# A helical minibinder against 5-formyltetrahydrofolate cyclo-ligase

The surface covered by this binder belongs to 5-formyltetrahydrofolate cyclo-ligase from Cohnella. It is built largely from loops bearing aromatic side chains and glycines, with arginines around them. The rings offer nonpolar contact, the glycines leave backbone accessible, and the arginines can pair with acidic groups.

Target sequence: MDSHADGMDKSEWRRRMAAARDAVPLETRVQWSERLCRNVESEILAPLRSRLGRQLTLCAYGAFRSEADPLPLARSCWRLGDTVAAPRMSNGSMELRVVRSPGDWRPGRWGVPEPDPSSTDALPVTHAPDVVLVPGLAFHPDGSRLGYGGGYYDRFYAAQRALGHEEIYWIGFAWSIQLTERPLPREPHDLRLDALVTEETVIWWSGGGQ

Starting binder, 71 residues: MTEKELVKEGHKLRYEIIDMAYEGSLTIEDVKEYIKRLEGLIAEVKFEPPKKILKFIKMQLEMGLEEMEAQ

Structure prediction before any mutation:
């Protein structure tokens, strides 16, 4: 870790972190994604279902490139009767659509997987998810996150709060190699995670972010 | 460059487009330039399986370009 990151711009950070993630062999990524999904189920979803006494709505992105893959968790959710919604990026914002099988994620713009609007139902804007899996390139134990630069999850977070949806669990979904030793830049409107789950550990933040 | 390296380069070009789109800096001219670079990679590949992969990547960029131009 010989980077003196104070002088490095976010684009270079993103490139370096993406390259590190890309270097993980596919077989390892599959095993890690399965482990990560089991950790989310055991540490987040099962306790939440028990506390709420009902099935959940999970927001899970479609993995592309070298991202951690939430599909094993989505499959578990379907078996248990949960609703799974997936984001579709449109006009600078995220809309959620109900997905009922892996085939509901189709190649979207630039080949990025997203729910097919012709065959999936929109999740009503008034329906808050219980848990949102939040991807990113880097995460820090203080709850900060380096995303892909488009601000989609940050804007979605702000929109949910503006609707009064304040009981959503925002769960970073990443591999342990994406944890940084140095704090990441923050903006006042950045999404604040409630927890980060990796294939190795779960980190909870009391009080959430600012 | 080996044929594996050429395919890897094609994926890298698509990922760079995605990064620029997420950052809000992507232009129609950028996409056209990257399509030209993909055409160059396709021309270097001799075997059909890696060539088909690169052509598929190019198609993904062309579909996105069409969407941008329609807006």
């Amino acid at each position: 870790m010989d980077s003196h990151a104070d002088g490095m711009d976010k684009s270079e950070w993103r490139r370096r972190m993406a390259a590190a993630r890309d270097a993980v062999p596919l077989e390892t990524r599959v095993q890690w994604s399965e482990r990560l999904c089991r950790n989310v189920e055991s540490e987040i979803l099962a306790p939440l279902r028990s506390r709420l006494g009902r099935q959940l709505t999970l927001c899970a992105y479609g993995a592309f490139r070298s991202e951690a893959d939430p599909l094993p968790l989505a499959r578990s959710c379907w078996r248990l009767g949960d609703t799974v919604a997936a984001p579709r990026m449109s006009n600078g914002s995220m809309e959620l659509r109900v997905v009922r099988s892996p085939g509901d994620w189709r190649p979207g713009r630039w080949g990025v997987p997203e729910p097919d609007p012709s065959s999936t139902d929109a999740l009503p804007v008034t329906h808050a998810p219980d848990v949102v899996l939040v991807p990113g390139l880097a995460f820090h134990p203080d709850g900060s996150r380096l995303g892909y630069g488009g601000g989609y999850y940050d804007r979605f977070y702000a929109a949910q709060r503006a609707l009064g949806h304040e009981e959503i669990y925002w769960i970073g979904f990443a591999w342990s190699i994406q944890l940084t030793e140095r704090p990441l830049p923050r903006e006042p409107h950045d999404l604040r995670l409630d927890a980060l789950v990796t294939e190795e550990t779960v980190i909870w933040w009391s009080g959430g972010g600012q | 460059m080996t044929e594996k390296e050429l395919v890897k380069e094609g994926h890298k070009l698509r990922y760079e487009i995605i990064d620029m789109a997420y950052e809000g800096s992507l232009t129609i001219e950028d996409v056209k330039e990257y399509i030209k670079r993909l055409e160059g990679l396709i021309a270097e590949v001799k075997f059909e399986p890696p060539k088909k992969i690169l052509k598929f990547i190019k198609m993904q960029l062309e579909m996105g370009l069409e969407e941008m131009e329609a807006q």

All structures and binding effects here are model predictions, not experimental findings.

At the start, the binder's Ile17, Ile18, Leu26, Val31 and Met68 gather around the target's Trp110. The binder's first helix also reaches target Phe64, Arg65 and Tyr148, while its third helix meets target Arg109 and Gly111. Each step is compared with the baseline, the best design up to that point.

## Step 1: Tyr15 to Val and Glu23 to Met

The binder with Tyr15 to Val and Glu23 to Met is predicted to be weaker than the baseline. Both positions lie in the first helix. Tyr15 rests against target Arg65, while Glu23 hydrogen-bonds to target Ser11 and forms a salt bridge with target Arg14. Valine has less reach than tyrosine, and methionine has no charge. The variant cannot be placed reliably, and either loss could be responsible.

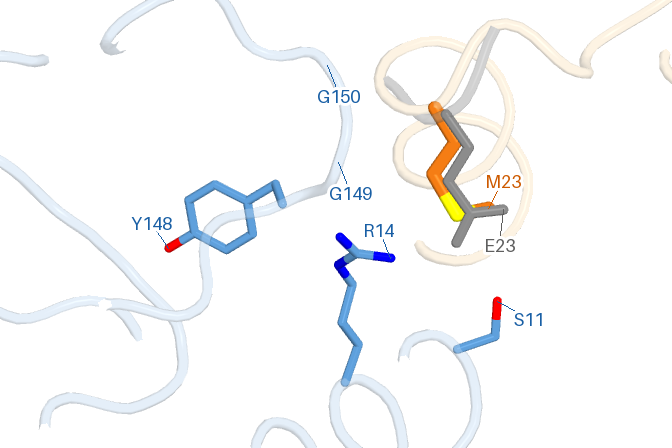
Glu23 to Met, laid onto the earlier design's pose near target Ser11 and Arg14, with the old side chain gray, the new one orange and target residues blue. Here and below, any dashes link polar atoms that lie close in one sampled model; the discussion ignores those that don't recur across predictions.

## Step 2: Glu23 to Ile and Glu67 to Gln

Glu23 to Ile with Glu67 to Gln leaves the modelled hold on the target looser. Glu67, in the third helix, pairs with target Arg109, as Glu23 does with target Arg14. Neither new residue can form a salt bridge, which may explain why no dependable pose emerges.

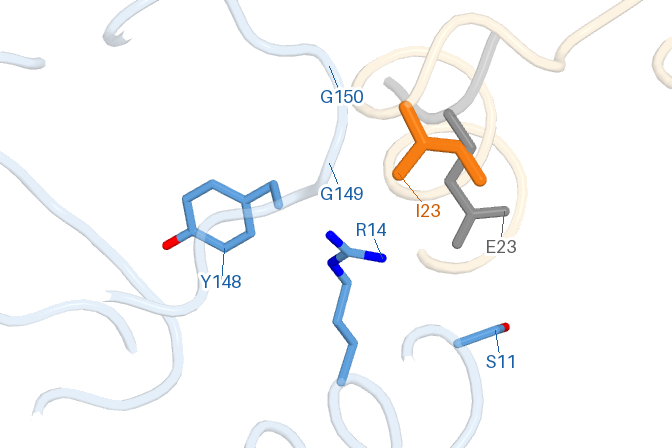
Glu23 to Ile, with target Ser11, Arg14 and Tyr148.

## Step 3: Tyr22 to Ile and Gln60 to Tyr

Together, Tyr22 to Ile and Gln60 to Tyr leave predicted binding about as it is. In the first helix, Tyr22 lies against target Tyr148 and makes a backbone-to-backbone hydrogen bond with target Gly150. Isoleucine keeps Tyr148 and adds Gly149, but loses that bond. In the third helix, Gln60 touches target Gly111, and tyrosine extends the contact to Pro107 and Trp110. Gains and losses may cancel, and neither replacement is kept.

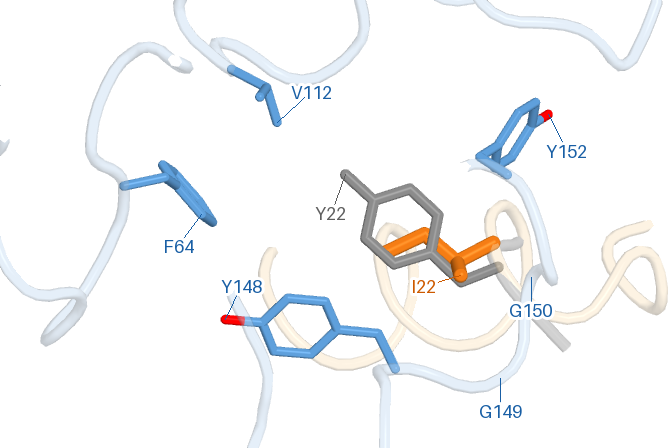
Tyr22 to Ile, with target Tyr148, Gly149 and Gly150.

## Step 4: Tyr15 to Leu and Tyr22 to Ile

With Tyr15 to Leu and Tyr22 to Ile, the modelled binder appears to bind less tightly. The rings that meet target Arg65 and Tyr148 are both gone, and the pose is uncertain. Ile22 was tolerated in step 3, so suspicion falls on Leu15, although Tyr60 may have compensated there.

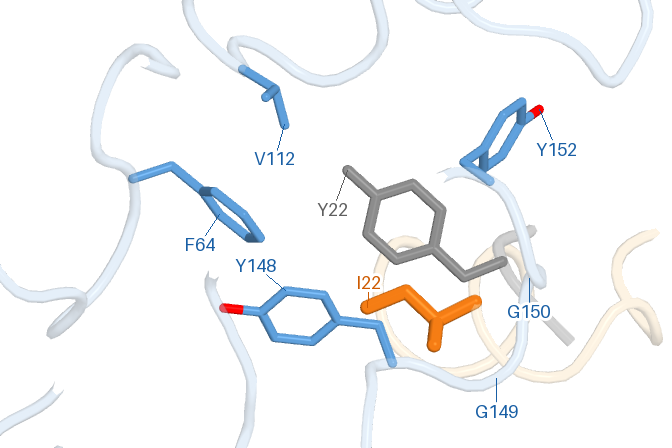
Tyr22 to Ile, with target Phe64, Tyr148 and Tyr152.

## Step 5: Asp19 to Gln

The computed affinity of the Asp19 to Gln variant is on par with the baseline. Asp19, in the first helix, only grazes target Arg65 and Tyr148. The longer glutamine hydrogen-bonds to the backbone of Tyr148, but a bond at the surface competes with water and may bring little net gain. Asp19 stays.

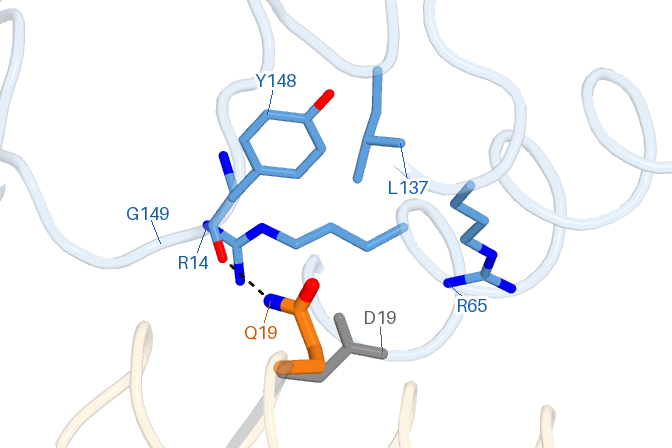
Asp19 to Gln, with target Arg65 and Tyr148.

## Step 6: Tyr22 to Gln

If Tyr22 to Gln is introduced, binding is expected to weaken. No trustworthy pose remains. Glutamine has the same backbone groups for bonding to target Gly150, so the loss probably comes from the side chain. A flexible amide seems a poor substitute for a nonpolar surface against target Tyr148.

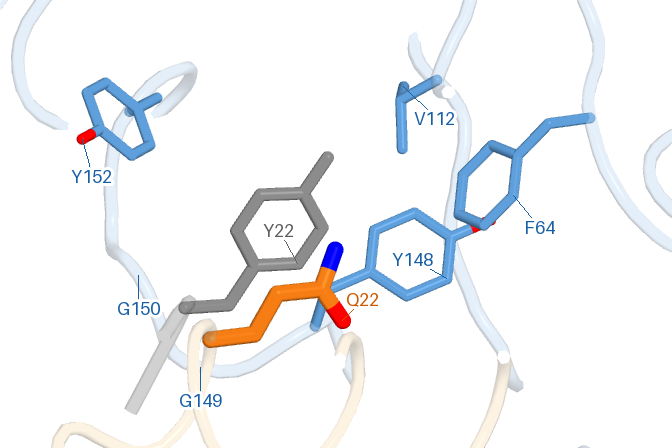
Tyr22 to Gln, with target Tyr148, Gly150 and Tyr152.

## Step 7: Arg14 to Tyr and Tyr15 to Phe

The binder with Arg14 to Tyr and Tyr15 to Phe is a weaker predicted binder than the baseline. Its own Arg14, in the first helix, hydrogen-bonds to the backbone of target Trp110, and a rigid tyrosine may not match that geometry. Phe15 keeps the ring that faces target Arg65 but lacks the hydroxyl. With no reliable pose, the two effects cannot be separated.

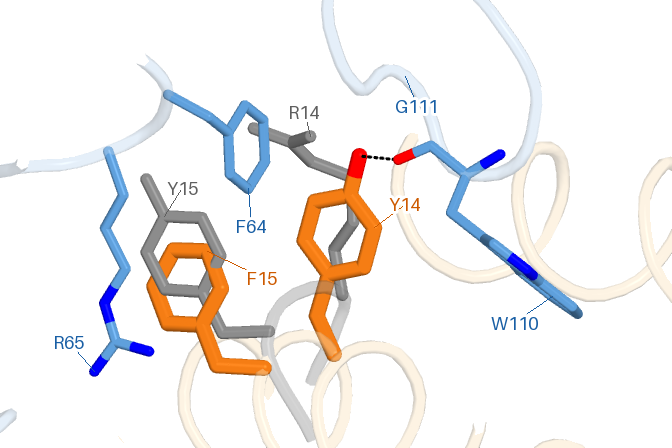
Arg14 to Tyr and Tyr15 to Phe, with target Phe64, Arg65 and Trp110.

## Step 8: Arg14 to Gln and Ile18 to Val

Arg14 to Gln with Ile18 to Val leaves the predicted hold far tighter. Gln14 preserves the hydrogen bond to the target's Trp110 backbone and adds contact with target Phe64. One helical turn along, Val18 touches target Phe64, Trp110 and Val112, just as isoleucine did. The binder's Tyr15 now reaches Phe64 too.

Smaller side chains may let the helix settle closer, and shedding a positive charge may help near the target's arginines. The credit belongs to the pair, and both enter the baseline.

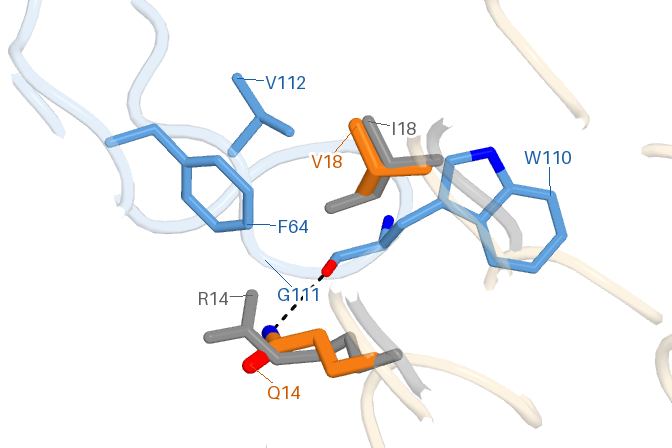
Arg14 to Gln and Ile18 to Val, with target Phe64, Trp110 and Val112.

## Step 9: Tyr15 to Asp

What Tyr15 to Asp does to predicted binding is weaken it sharply. Tyr15 spans target Phe64 and Arg65, and without it the model finds no settled arrangement. Aspartate could in principle pair with the arginine, but it is short and offers little to the phenyl ring. Broad aromatic contact seems to matter more here than opposite charge.

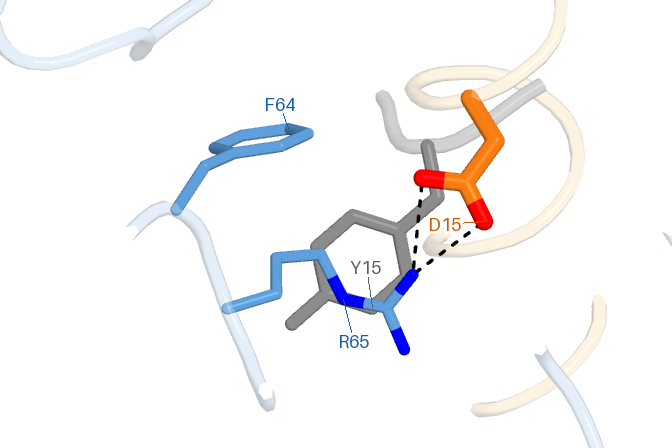
Tyr15 to Asp, with target Phe64 and Arg65.

## Step 10: Ile53 to Gln and Gly64 to Glu

With Ile53 to Gln and Gly64 to Glu, the modelled binder appears to bind far less tightly. Both sit in its third helix, where Ile53 has no lasting target contact and Gly64 just brushes target Arg109 and Trp110. Glutamate may crowd that narrow space, or losing isoleucine may unsettle the binder's fold. The pose is too uncertain to decide.

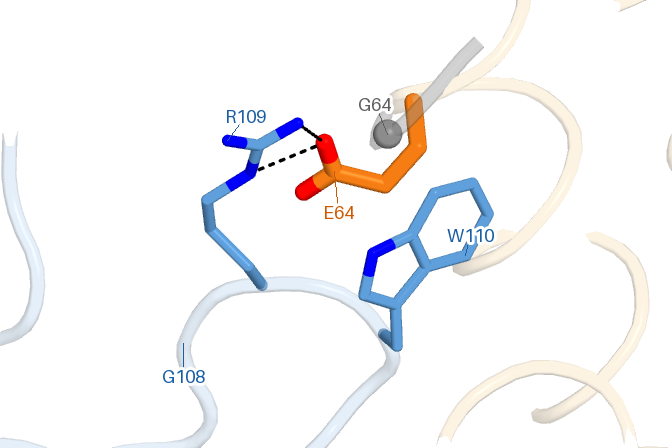
Gly64 to Glu, with target Arg109 and Trp110.

## Step 11: Gln14 to Gly and Glu23 to Lys

The computed affinity of the variant with Gln14 to Gly and Glu23 to Lys falls far below the baseline. Glycine removes the side chain that meets target Phe64 and Trp110, and it tends to destabilize helices. Lysine puts a positive charge where glutamate paired with target Arg14. Either could explain the lack of a credible pose.

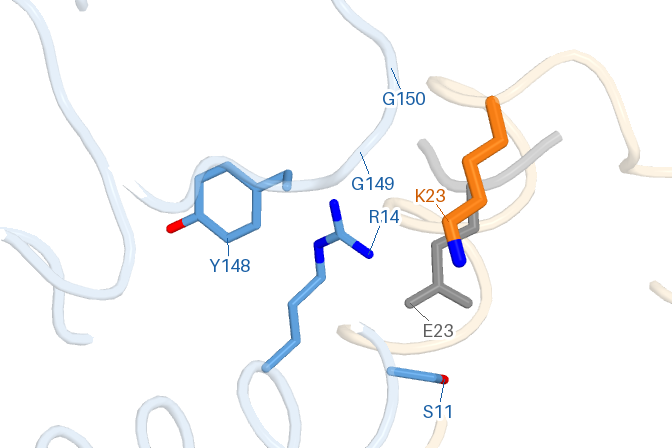
Glu23 to Lys, with target Ser11 and Arg14.

## Step 12: Val18 to Ile and Gly64 to Lys

If Val18 to Ile and Gly64 to Lys are introduced, binding is expected to weaken greatly. The binder cannot be positioned with confidence. Ile18 restores bulk against target Phe64, Trp110 and Val112, though the starting design accommodated it. Lys64 adds a long, positive side chain beside target Arg109. Both charges have now accompanied large losses at binder position 64, which suggests crowding, but neither was tried alone.

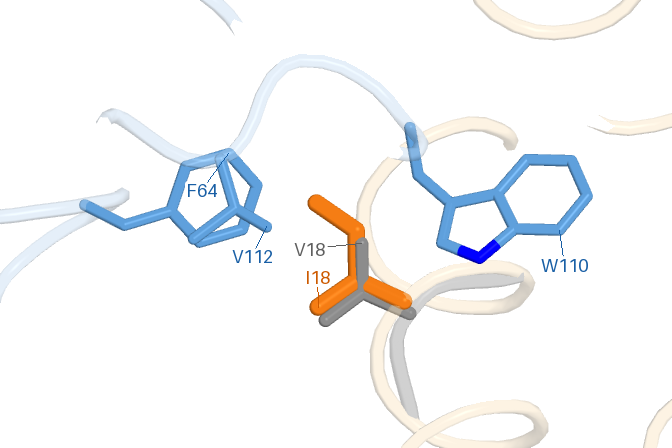
Val18 to Ile, laid onto the earlier design's pose beside target Phe64, Trp110 and Val112.

## Step 13: Gln60 to Tyr and Leu61 to Trp

The binder with Gln60 to Tyr and Leu61 to Trp is predicted to be far weaker than the baseline. Tyr60 again extends from target Gly111 to Pro107 and Trp110, and its neighbor Trp61 touches Trp110 as leucine did. Elsewhere, however, the binder's Tyr22 loses contact with target Tyr152. Two adjacent large rings may shift the whole binder, so wider local contact need not mean a better fit.

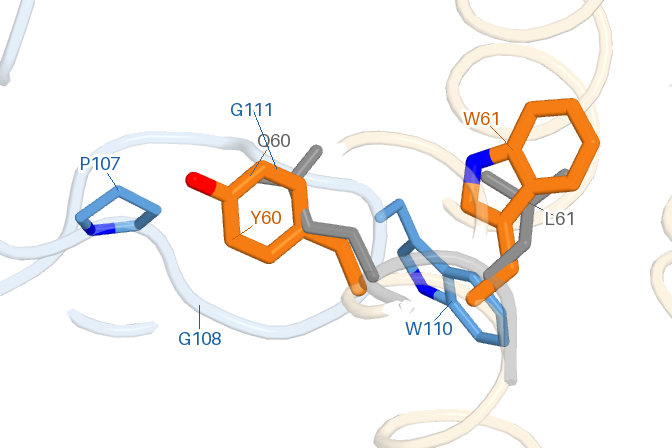
Gln60 to Tyr and Leu61 to Trp, with target Pro107, Trp110 and Gly111.

## Step 14: Gln60 to Ile

Gln60 to Ile leaves the modelled hold on the target tighter. Isoleucine keeps the contact with target Gly111 and adds Trp110. Tyrosine also reached Trp110, with no overall gain in either of its pairings, so the benefit may lie in a compact nonpolar group that fits beside the ring. Ile60 joins the baseline.

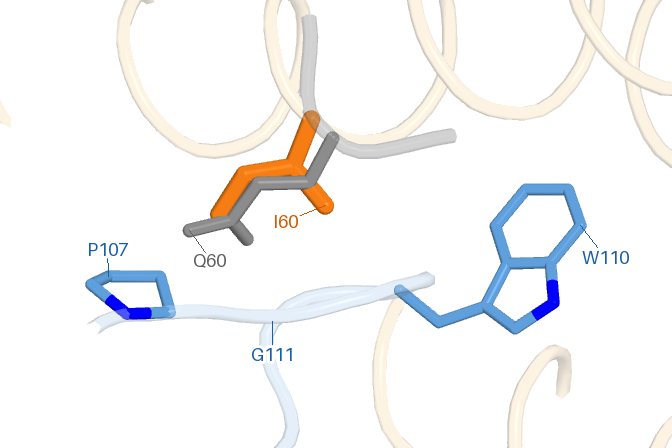
Gln60 to Ile, with target Pro107, Trp110 and Gly111.

## Step 15: Tyr15 to Leu and Leu26 to Pro

Together, Tyr15 to Leu and Leu26 to Pro weaken predicted binding severely. Leucine removes the ring lying against target Phe64 and Arg65. Leu26, in the loop after the first helix, touches target Trp110, and proline both shortens its reach and restricts the backbone. No convincing pose results, and both replacements may contribute.

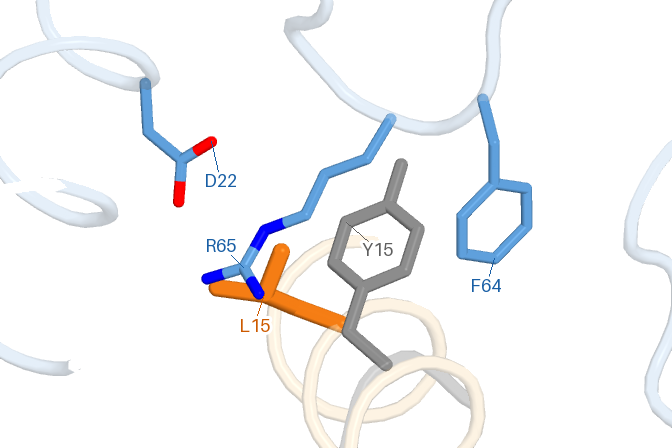
Tyr15 to Leu, laid onto the earlier design's pose near target Phe64 and Arg65.

## Step 16: Lys12 to Met and Glu66 to Lys

With Lys12 to Met and Glu66 to Lys, the modelled binder appears to bind more tightly. Lys12, in the first helix, has no persistent target contact, and methionine only skims target Asp22 and Arg65. Position 66, in the third helix, has no stable contact before or after. These contacts do not explain the gain. Both replacements are kept.

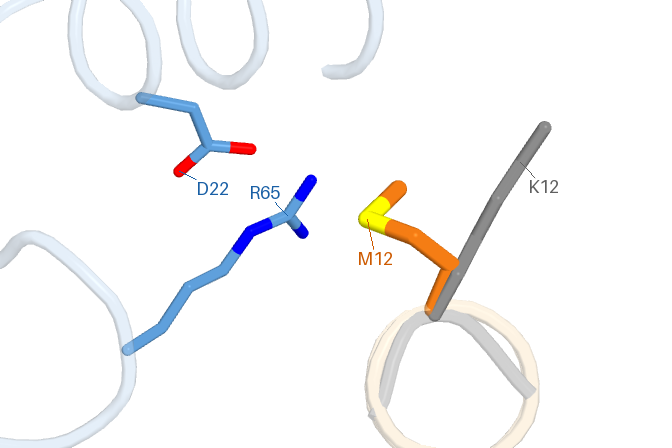
Lys12 to Met, with target Asp22 and Arg65.

## The final design

The best design carries Met12, Gln14, Val18, Ile60 and Lys66. It is predicted to bind far better than the start, with a confidently modelled interface.

Final binder: MTEKELVKEGHMLQYEIVDMAYEGSLTIEDVKEYIKRLEGLIAEVKFEPPKKILKFIKMILEMGLKEMEAQ

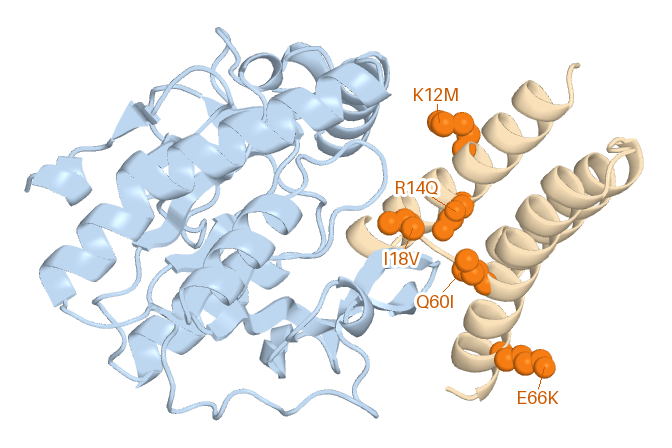
The whole final complex, with the target pale blue, the binder pale orange and side chains that differ from the start as orange spheres.

## What this target wants from a binder

The predictions favor a nonpolar cradle for target Trp110, formed here by the binder's Ile17, Val18, Leu26, Val31, Ile60, Leu61 and Met68. Modest size seems to suit it. Isoleucine at position 60 helps on its own, and the largest predicted gain pairs Val18 with Gln14, which hydrogen-bonds to the Trp110 backbone.

They also favor keeping the binder's Tyr15 against target Phe64 and Arg65, since every variant lacking it fares worse. Binder position 22 seems to need nonpolar bulk beside target Tyr148, and tyrosine there also reaches Tyr152 while its backbone bonds to Gly150. In the final model, the binder's acidic Glu23 and Asp19 pair with target Arg14 and Arg65, respectively. Every variant lacking Glu23 loses ground, though always with a second replacement, whereas glutamine at 19 was tolerated earlier.

The predictions argue against short or polar substitutes for the two tyrosines and against large rings at both 60 and 61. More tentatively, they discourage losing the negative charge at 23 or putting a long, charged side chain in place of the binder's Gly64.